Client: The target is a lipoprotein from Enterobacterales: MKRTILLVLITASLLLAGCGEKTPKCGSDDAKKLVVDIARKTIEKAMTLDKDVRITVENVRTISHESGLDVYQCAADLTFTKPGLKNSLPITYRVQKTDEGKGLFYINVSGL

The starting antibody Fv, with its heavy chain (HC) and light chain (LC) each numbered sequentially, is: VH: QITLKESGPTLVKPTQTLTLTCTFSGFSLPAVLVGLSWIRQPPGKALEWLASIYLLDLKYYNPSLKSRLTVTKDTSKNQVVLTMTNMDPVDTATYYCARIDKRALAYWGQGTLVTVSS VL: DIQMTQSPSSLSTSVGDRVTITCRASQDIRSYLAWYQQKPGKAPKLLIYDATTLQSGVASRFSGSGSGTDFTFTISSLQPEDVATYFCQQSYSTPYTFGQGTKLEIK

Computed backbone of the complex, before any changes:
């Protein structure tokens, strides 16, 4: 009993490494939600999109991660679905954190 | 370098179906923010929007004509086709196709006059 | 349907004069309005989109203003080549309706 407790305490002490808010990964729910919101708003500038059209981010790929600035370059398929319709558009997007330090991140989408 | 041209019959009898083809160059409909519209103008009258089609195969029709209109695309031929059934003399007009950019009709074909008479 | 009421229906004025044409939508269309010029026997030409944005290659004497329901098209100094009919169109919701037009002539 005493020996087991000592080993666990030593291991727990070693888990305190530096911390900070990280940029969301390309395939994270937070990144995908913002990509969809940006896409919907951008498309609405060009046409009135039917409300029953679902927009999803599929086949996400991380192209690169610039570790110094913690910036992701991403590729994906932007898929549009409604009854009798399913079409996809290749997109790229870049995910980066903001300097405001509130867990905020910024996305630029290309291919729209 | 962007061009559009309407082609099809110039004379149609009442009750017949009109088929018009818009052939375009200098762009492709795969661009998600670009679409194509059909518009008509009876002689001396206002323009009337008929239908629009976009890359995502989203199609919009003038509700007053929806039962008579069909728009389809063939991206391999750079063509969009308008079909309008049950033609009547009141449908006599110049028919245009136009490219939609940012919700506006940025590039127009020259138009084709379609006369509907016995 | 959104009706587009354009006024005046015709206008005759002199070279160098300021021209103002109005377009009223029957409901709020935000900024989703375009202005077109049409000369006899020709297809319309886009002049202004998104209510205020000048189309590429269009002369700077043309301008647009307004949002919501009330829109204005202005030619700051009328030129002889501006003799045409002018149309507004809303692109907010189907059917994408046009105004009846304003025929512009030179005295």
């Amino acid at each position: 009993m005493k020996r087991t407790i000592l080993l666990v305490l030593i291991t727990a002490s070693l888990l305190l490494a530096g911390c900070g808010e990280k940029t969301p990964k390309c395939g994270s729910d937070d990144a995908k939600k913002l990509v969809v919101d940006i896409a919907r708003k951008t498309i609405e500038k060009a046409m009135t999109l039917d409300k029953d059209v679902r927009i999803t981010v599929e086949n996400v790929r991380t192209i690169s991660h610039e570790s110094g600035l913690d910036v992701y370059q991403c590729a994906a398929d932007l898929t549009f679905t409604k009854p009798g319709l399913k079409n996809s558009l290749p997109i790229t997007y870049r995910v980066q954190k903001t300097d405001e330090g509130k867990g905020l991140f910024y996305i630029n989408v290309s291919g729209l | 370098q962007i061009t559009l041209k309407e082609s099809g019959p110039t004379l149609v009898k009442p009750t017949q179906t009109l088929t018009l083809t818009c052939t375009f160059s200098g762009f492709s409909l795969p661009a998600v923010l670009v679409g194509l519209s059909w518009i008509r103008q009876p002689p001396g009258k206002a323009l009337e929007w008929l239908a629009s089609i976009y890359l995502l195969d989203l199609k919009y029709y003038n509700p007053s004509l929806k039962s008579r209109l069909t728009v389809t695309k063939d991206t391999s031929k750079n063509q969009v086709v308008l079909t309008m059934t049950n033609m009547d003399p009141v449908d006599t007009a110049t028919y245009y196709c136009a490219r939609i950019d940012k919700r506006a009709l940025a590039y127009w074909g020259q138009g084709t006059l379609v006369t509907v008479s016995s | 349907d959104i009706q587009m009421t354009q006024s005046p229906s015709s206008l005759s004025t002199s070279v160098g004069d300021r021209v103002t044409i109005t377009c009223r939508a029957s409901q709020d269309i935000r900024s989703y309005l375009a202005w077109y010029q049409q000369k006899p026997g020709k297809a319309p030409k886009l002049l202004i989109y998104d209510a205020t944005t000048l189309q590429s290659g269009v002369a700077s004497r043309f301008s647009g203003s307004g949002s919501g329901t009330d829109f204005t098209f202005t030619i700051s100094s009328l030129q002889p080549e501006d003799v045409a009919t002018y149309f507004c169109q809303q692109s907010y919701s189907t059917p994408y309706t046009f105004g009846q037009g304003t025929k512009l002539e030179i005295k």

Consultant: All the structures and binding outcomes we discuss are computed predictions, not measurements.

Client: What happens with HC L33V and HC R103S?

Consultant: This pair is expected to hurt badly. HC Leu33 rests against target Thr42, Ile43, Ala46 and Leu112, while HC Arg103 forms a salt bridge to target Glu44 and hydrogen bonds to the nearby backbone and Thr48. Shorter side chains probably cannot reach as far, but the design has no reliable pose to show which loss matters.

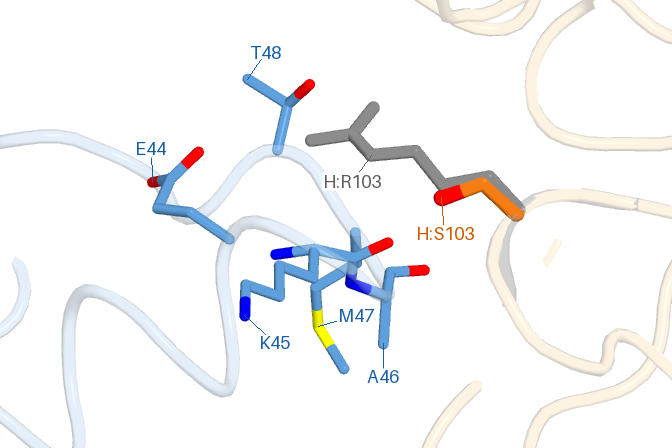
HC R103S, laid onto the earlier pose beside target Glu44 to Thr48, with the old side chain gray, the new one orange and target residues blue. Here and below, any dashes link polar atoms that lie close in one sampled model; the text counts only contacts that most of the models share.

Client: From the start again, what about HC Y54H with HC L55F?

Consultant: These are expected to enhance affinity, giving a new working design. HC His54 keeps the contact with target Met47 and adds packing and a hydrogen bond to the backbone at Thr48. HC Leu55 only grazes target Leu89, whereas phenylalanine lies against Ile43 and Met47. Covering those nonpolar residues may outweigh losses elsewhere, including the HC Arg103 salt bridge.

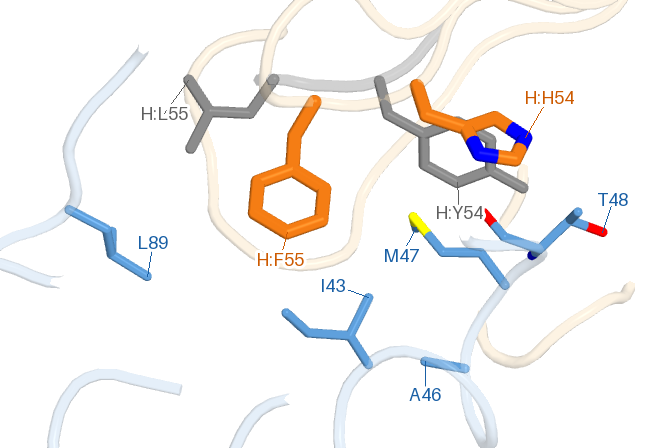
HC Y54H and L55F with target Ile43, Ala46, Met47, Thr48 and Leu89.

Client: And HC L33G with LC Y92F?

Consultant: That design is predicted to be harmful, so it is dropped. Glycine gives up the leucine's packing on target Ile43 and Ala46, and HC His54 loses its hold on target Thr48. LC Phe92 gains a backbone hydrogen bond to that threonine, which apparently does not compensate.

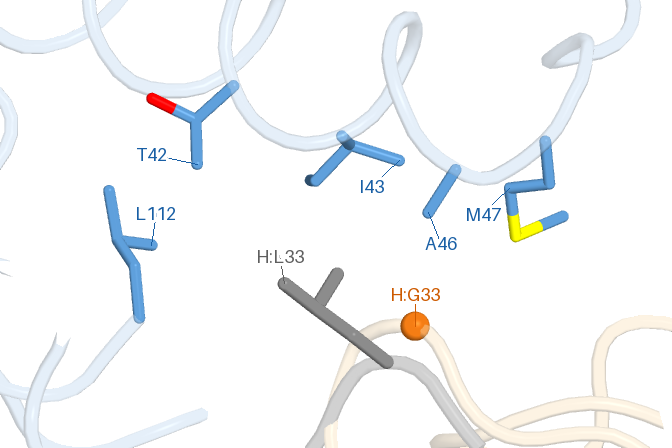
HC L33G with target Thr42, Ile43, Ala46, Met47 and Leu112.

Client: How do HC H54L and LC T94Y fare?

Consultant: They are expected to help, and both join the working design. HC Leu54 stays against target Met47 but cannot make the histidine's hydrogen bond to the Thr48 backbone. LC Tyr94 now bonds to that backbone and packs there, where the short LC Thr94 has no stable contact. The chains seem to divide the work, with leucine meeting the nonpolar methionine and tyrosine supplying the polar bond.

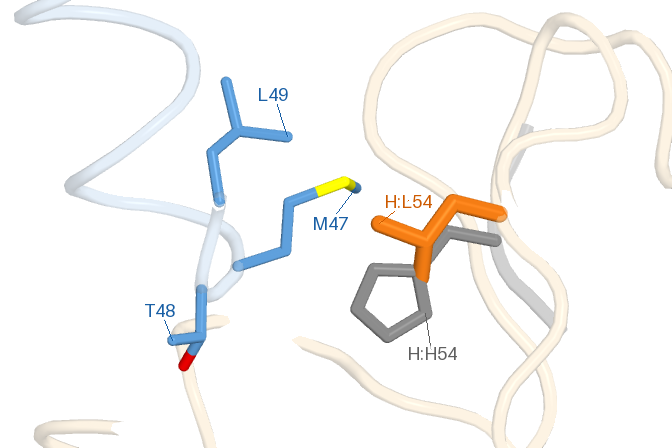
HC H54L with target Met47, Thr48 and Leu49.

Client: What about HC L33D plus HC D57S?

Consultant: Those are expected to reduce affinity sharply and are discarded. No dependable pose emerges. HC Asp57 only brushes target Leu85 and Asn87, so I suspect the other change, which puts a charge where HC Leu33 covers nonpolar target Ile43, Ala46 and Leu112. Taking a carboxylate out of water is costly.

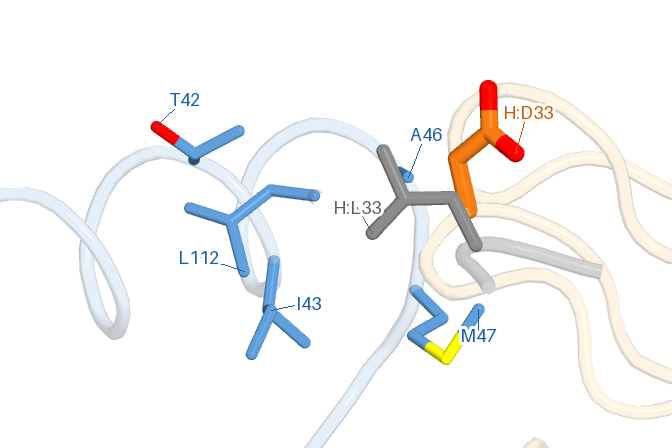
HC L33D, laid onto the earlier pose, with target Thr42, Ile43, Ala46, Met47 and Leu112.

Client: Suppose the changes are HC R103M and LC Y92L?

Consultant: The pair is expected to hurt, so the working design stands. HC Met103 packs along the same stretch as arginine but lacks its hydrogen bonds to target Glu44 and Thr48, and the Glu44 salt bridge seen in some models. LC position 92 hardly meets target Thr48 either way, which suggests that arginine's polar tip is what is missed.

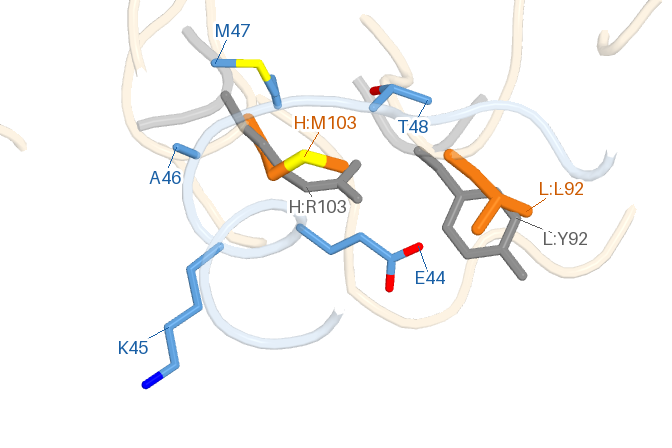
HC R103M and LC Y92L with target Glu44 to Thr48.

Client: What do HC L58I and HC K102H do?

Consultant: Together they are predicted to be helpful, and both carry forward. HC Leu58 touches target Leu85, while the differently branched isoleucine settles on Leu49 and Phe80. HC His102 keeps the lysine's backbone bond to target Ala46. Elsewhere, the HC Lys59 backbone bonds to target Lys82, HC Tyr60 trades a bond to target Asp50 for one to Asp52, and HC Ile100 reaches target Met47. The loops may sit better, though neither change can be credited alone.

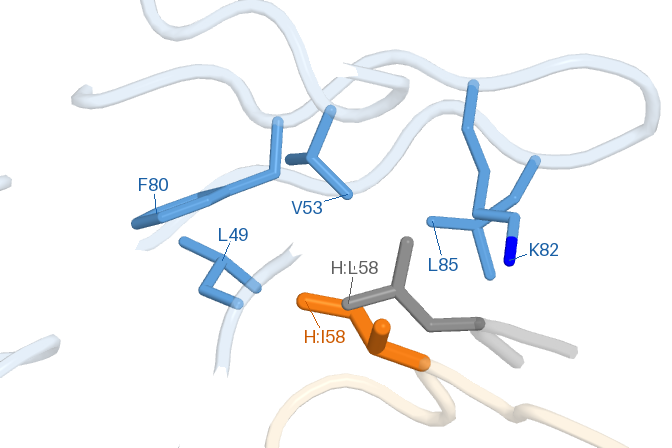
HC L58I with target Leu49, Val53, Phe80, Lys82 and Leu85.

Client: And HC G35A with LC S91T?

Consultant: They are predicted to be harmless but bring no gain, so neither is kept. The alanine's methyl packs against target Met47, which glycine scarcely reaches, while HC Leu33 loses target Thr42. LC position 91 bonds to target Thr48 through its backbone, and threonine preserves that.

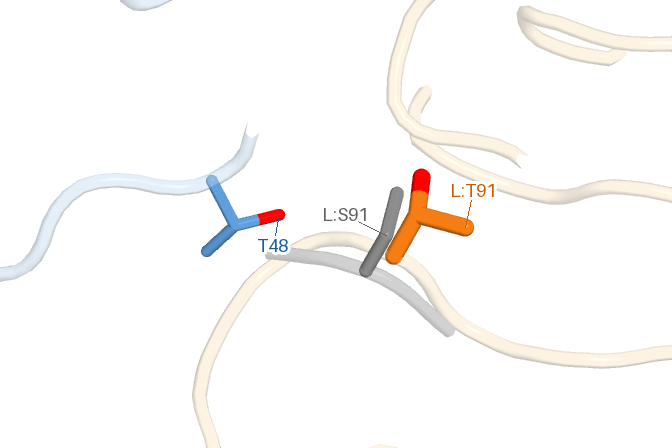
LC S91T with target Thr48.

Client: How about HC D101E and LC Y96L?

Consultant: Affinity is expected to stay about the same, and the working design is unchanged. Either acid at HC position 101 only skims target Ala46. LC Leu96 retains the tyrosine's packing on target Thr48 without its hydrogen bond, so that bond looks dispensable.

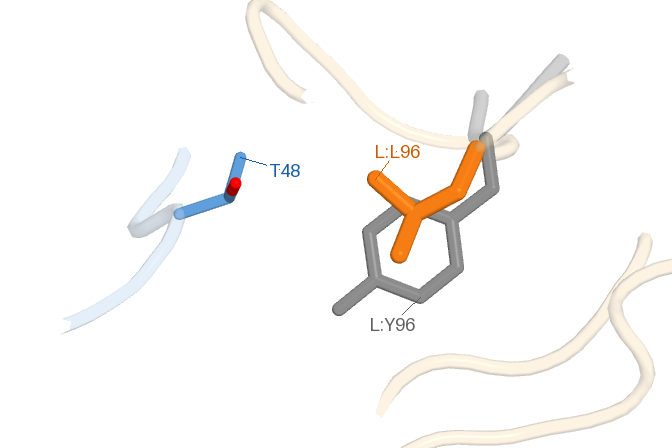
LC Y96L with target Thr48.

Client: What follows from HC G35S with HC Y60N?

Consultant: This design is predicted to be very harmful and is set aside. HC Ser35 gains packing on target Met47, like the tolerated alanine, though it is more polar. HC Tyr60 lies on target Asp50 and bonds to its backbone and to Asp52, whereas asparagine barely reaches Asp50 and Lys82. Losing the tyrosine's length and ring is the likelier cause.

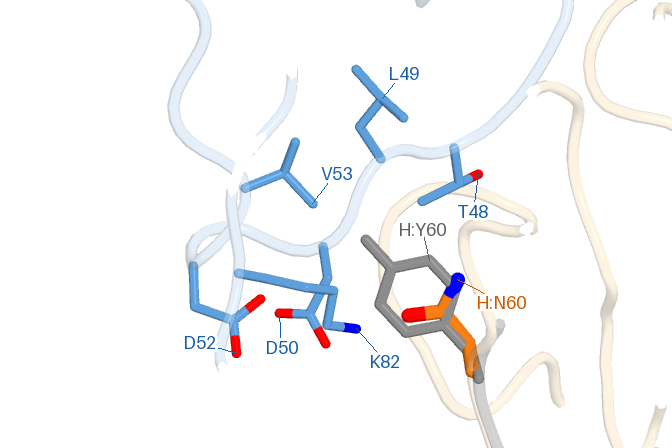
HC Y60N with target Thr48, Leu49, Asp50, Asp52, Val53 and Lys82.

Client: What about HC R103Q and LC S91Y?

Consultant: They are expected to reduce affinity greatly, so neither stays. HC Gln103 still bonds to the backbone of target Glu44 and Ala46, but loses arginine's contacts with Thr48. LC Tyr91 keeps the serine's backbone bond to target Thr48, while HC His102 loses its bond to target Ala46. Glutamine's shorter reach, tyrosine's bulk or both could be responsible.

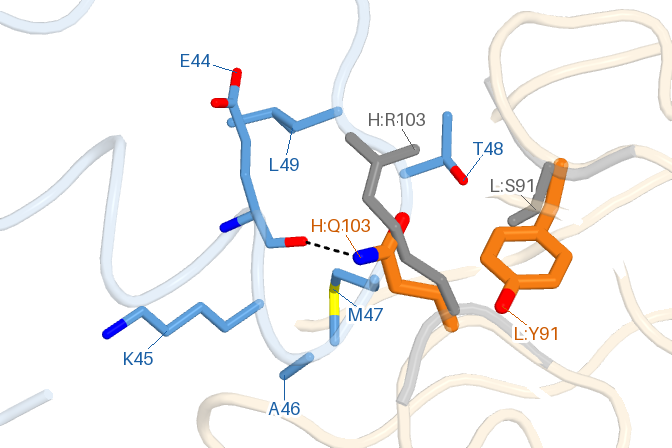
HC R103Q and LC S91Y with target Glu44 to Leu49.

Client: And LC S91Q together with LC S93Y?

Consultant: That combination is expected to hurt and is not adopted. LC Gln91 preserves the backbone bond to target Thr48, but LC Tyr93 loses the serine's faint contacts with target Thr48 and Asp50. Bonds from HC Tyr60 to target Asp52 and from HC His102 to target Ala46 also disappear, so larger residues here may disturb the wider fit.

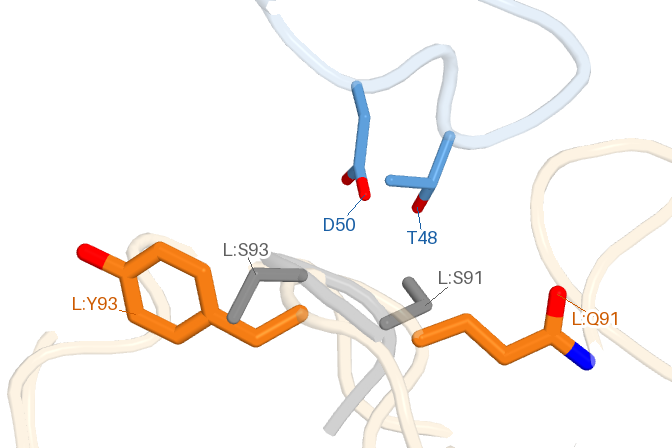
LC S91Q and S93Y with target Thr48 and Asp50.

Client: How does the design with HC F27L and HC D101N do?

Consultant: It is predicted to be harmful, and the working design stays. Direct contacts do not explain this: HC position 27 has no stable contact before or after, and HC position 101 just grazes target Ala46. HC Val32 and Leu33 lose some packing, perhaps through an altered loop shape.

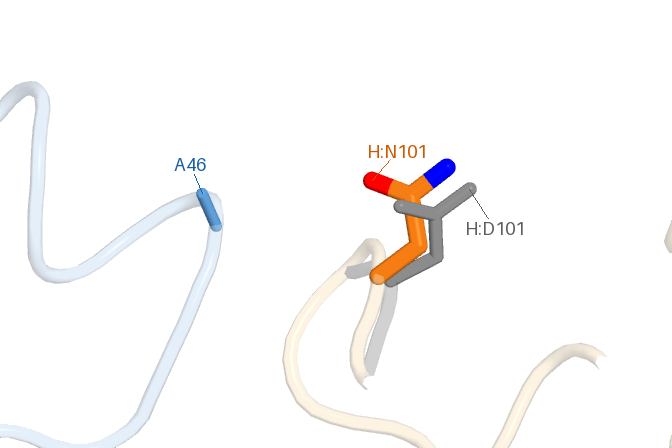
HC D101N with target Ala46.

Client: What of HC I58F with LC Y96R?

Consultant: These are expected to hurt considerably and are left out. HC Phe58 keeps target Phe80 but leaves Leu49 for Val53, Lys82 and Leu85, while neighbouring HC Lys59 and Tyr60 lose hydrogen bonds. LC Arg96 bonds to target Thr48 without the tyrosine's packing. The larger ring may displace its loop, or the new charge may fit poorly; touching more residues does not guarantee a better fit.

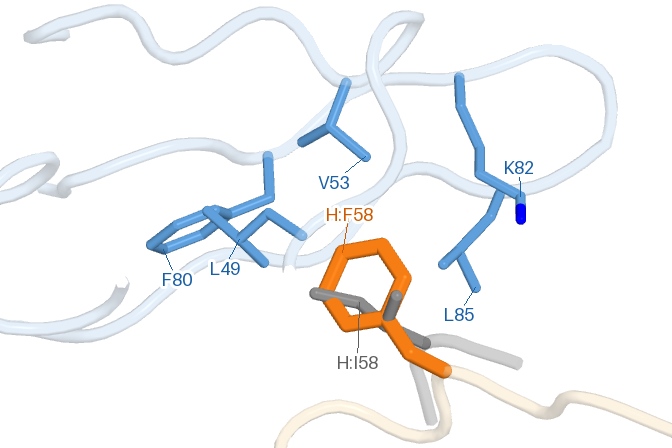
HC I58F with target Leu49, Val53, Phe80, Lys82 and Leu85.

Client: And HC P30A with HC L56G?

Consultant: The pair is expected to reduce affinity steeply, so it is dropped. HC position 30 makes no lasting contact in either form. HC Leu56 lies across target Phe80, Asn87 and Ser88, with a backbone bond to Asn87. Glycine retains almost none of this, and the pose shifts, suggesting that leucine anchors the antibody on these strands.

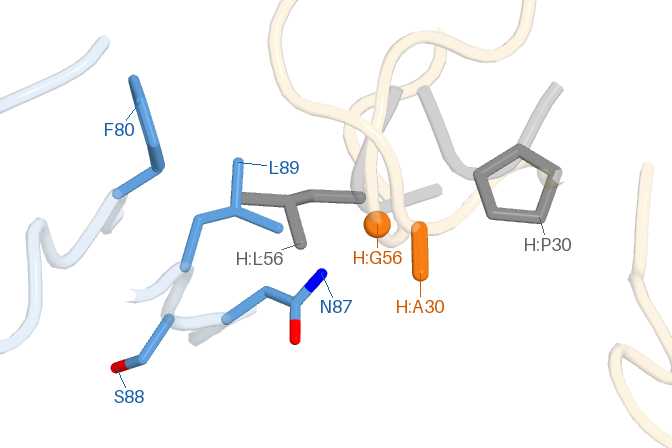
HC L56G and P30A with target Phe80, Asn87, Ser88 and Leu89.

Client: What happens with HC L54M and LC Y94A?

Consultant: They are predicted to be strongly harmful and are not retained. HC Met54 meets target Met47 as leucine does. LC Ala94, however, loses the tyrosine's packing on target Thr48 and Asp50 and its bond to the Thr48 backbone. That loss plausibly dominates, although the methionine may contribute.

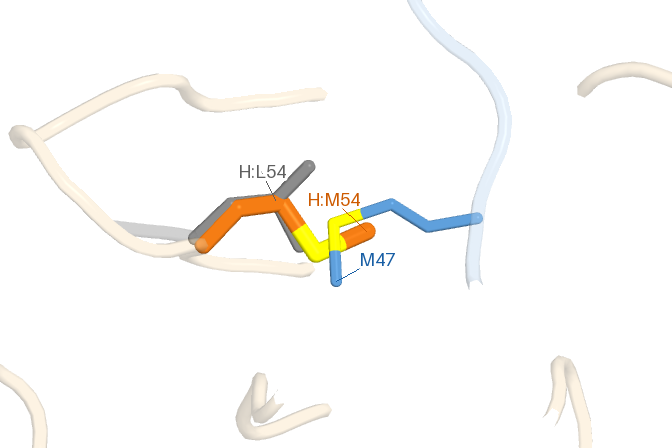
HC L54M with target Met47, the old binder laid onto the new pose.

Client: How about HC S28L with LC Y94H?

Consultant: This is expected neither to help nor to hurt, leaving the working design in place. HC Leu28 adds only a glancing contact with target Leu6. LC His94 packs on target Thr48 and Asp50 like tyrosine, but hydrogen bonds to Asp50 instead of Thr48. Another polar ring appears able to serve here.

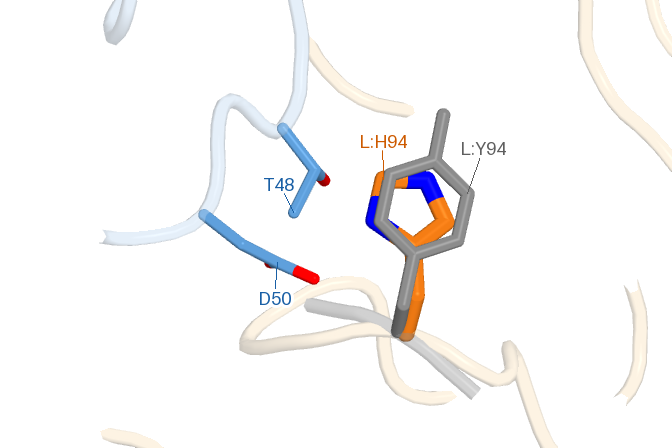
LC Y94H with target Thr48 and Asp50.

Client: And LC S93R with LC Y94L?

Consultant: Those changes are expected to reduce affinity, so neither is kept. LC Arg93 replaces a lightly touching serine with a positive charge near target Lys51, where repulsion is likely. LC Leu94 still packs on target Thr48 but loses the hydrogen bond and the Asp50 contact. Either effect could account for the decline.

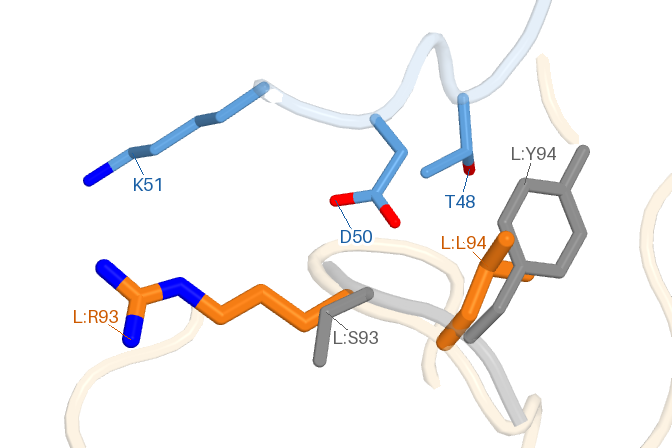
LC Y94L and S93R with target Thr48, Asp50 and Lys51.

Client: Which design comes out best overall?

Consultant: The working design carrying HC Y54L, L55F, L58I and K102H with LC T94Y. Together these are expected to enhance affinity greatly over the start, and the interface is modelled with confidence. Its sequence is: VH: QITLKESGPTLVKPTQTLTLTCTFSGFSLPAVLVGLSWIRQPPGKALEWLASILFLDIKYYNPSLKSRLTVTKDTSKNQVVLTMTNMDPVDTATYYCARIDHRALAYWGQGTLVTVSS VL: DIQMTQSPSSLSTSVGDRVTITCRASQDIRSYLAWYQQKPGKAPKLLIYDATTLQSGVASRFSGSGSGTDFTFTISSLQPEDVATYFCQQSYSYPYTFGQGTKLEIK

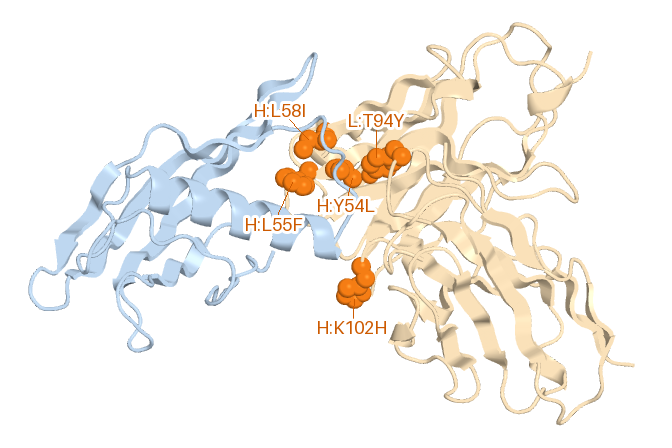
The whole final complex, with the target pale blue, the binder pale orange and side chains that differ from the start as orange spheres.

Client: So what does this target want from a binder?

Consultant: The predictions favor nonpolar cover for the target's helix and strands, with hydrogen bonds along the intervening loop. Because the changes come in pairs, individual roles are inferred. The cover comes from HC Leu33 on target Ile43 and Ala46, HC Leu54 and Phe55 around target Met47, and HC Leu56 and Ile58 around target Phe80.

For the polar contacts, they favor a long hydrogen bond donor, HC Arg103, spanning target Glu44 to Thr48, and the ring and hydroxyl of HC Tyr60 at target Asp50 and Asp52. LC position 94 suits a polar ring, tyrosine or histidine, against target Thr48 and Asp50, while LC position 96 tolerates leucine in place of tyrosine.

They argue against shrinking the main anchors, placing charge at HC position 33 or LC position 96, adding much bulk at HC position 58 or LC position 91, and bringing a positive side chain near target Lys51.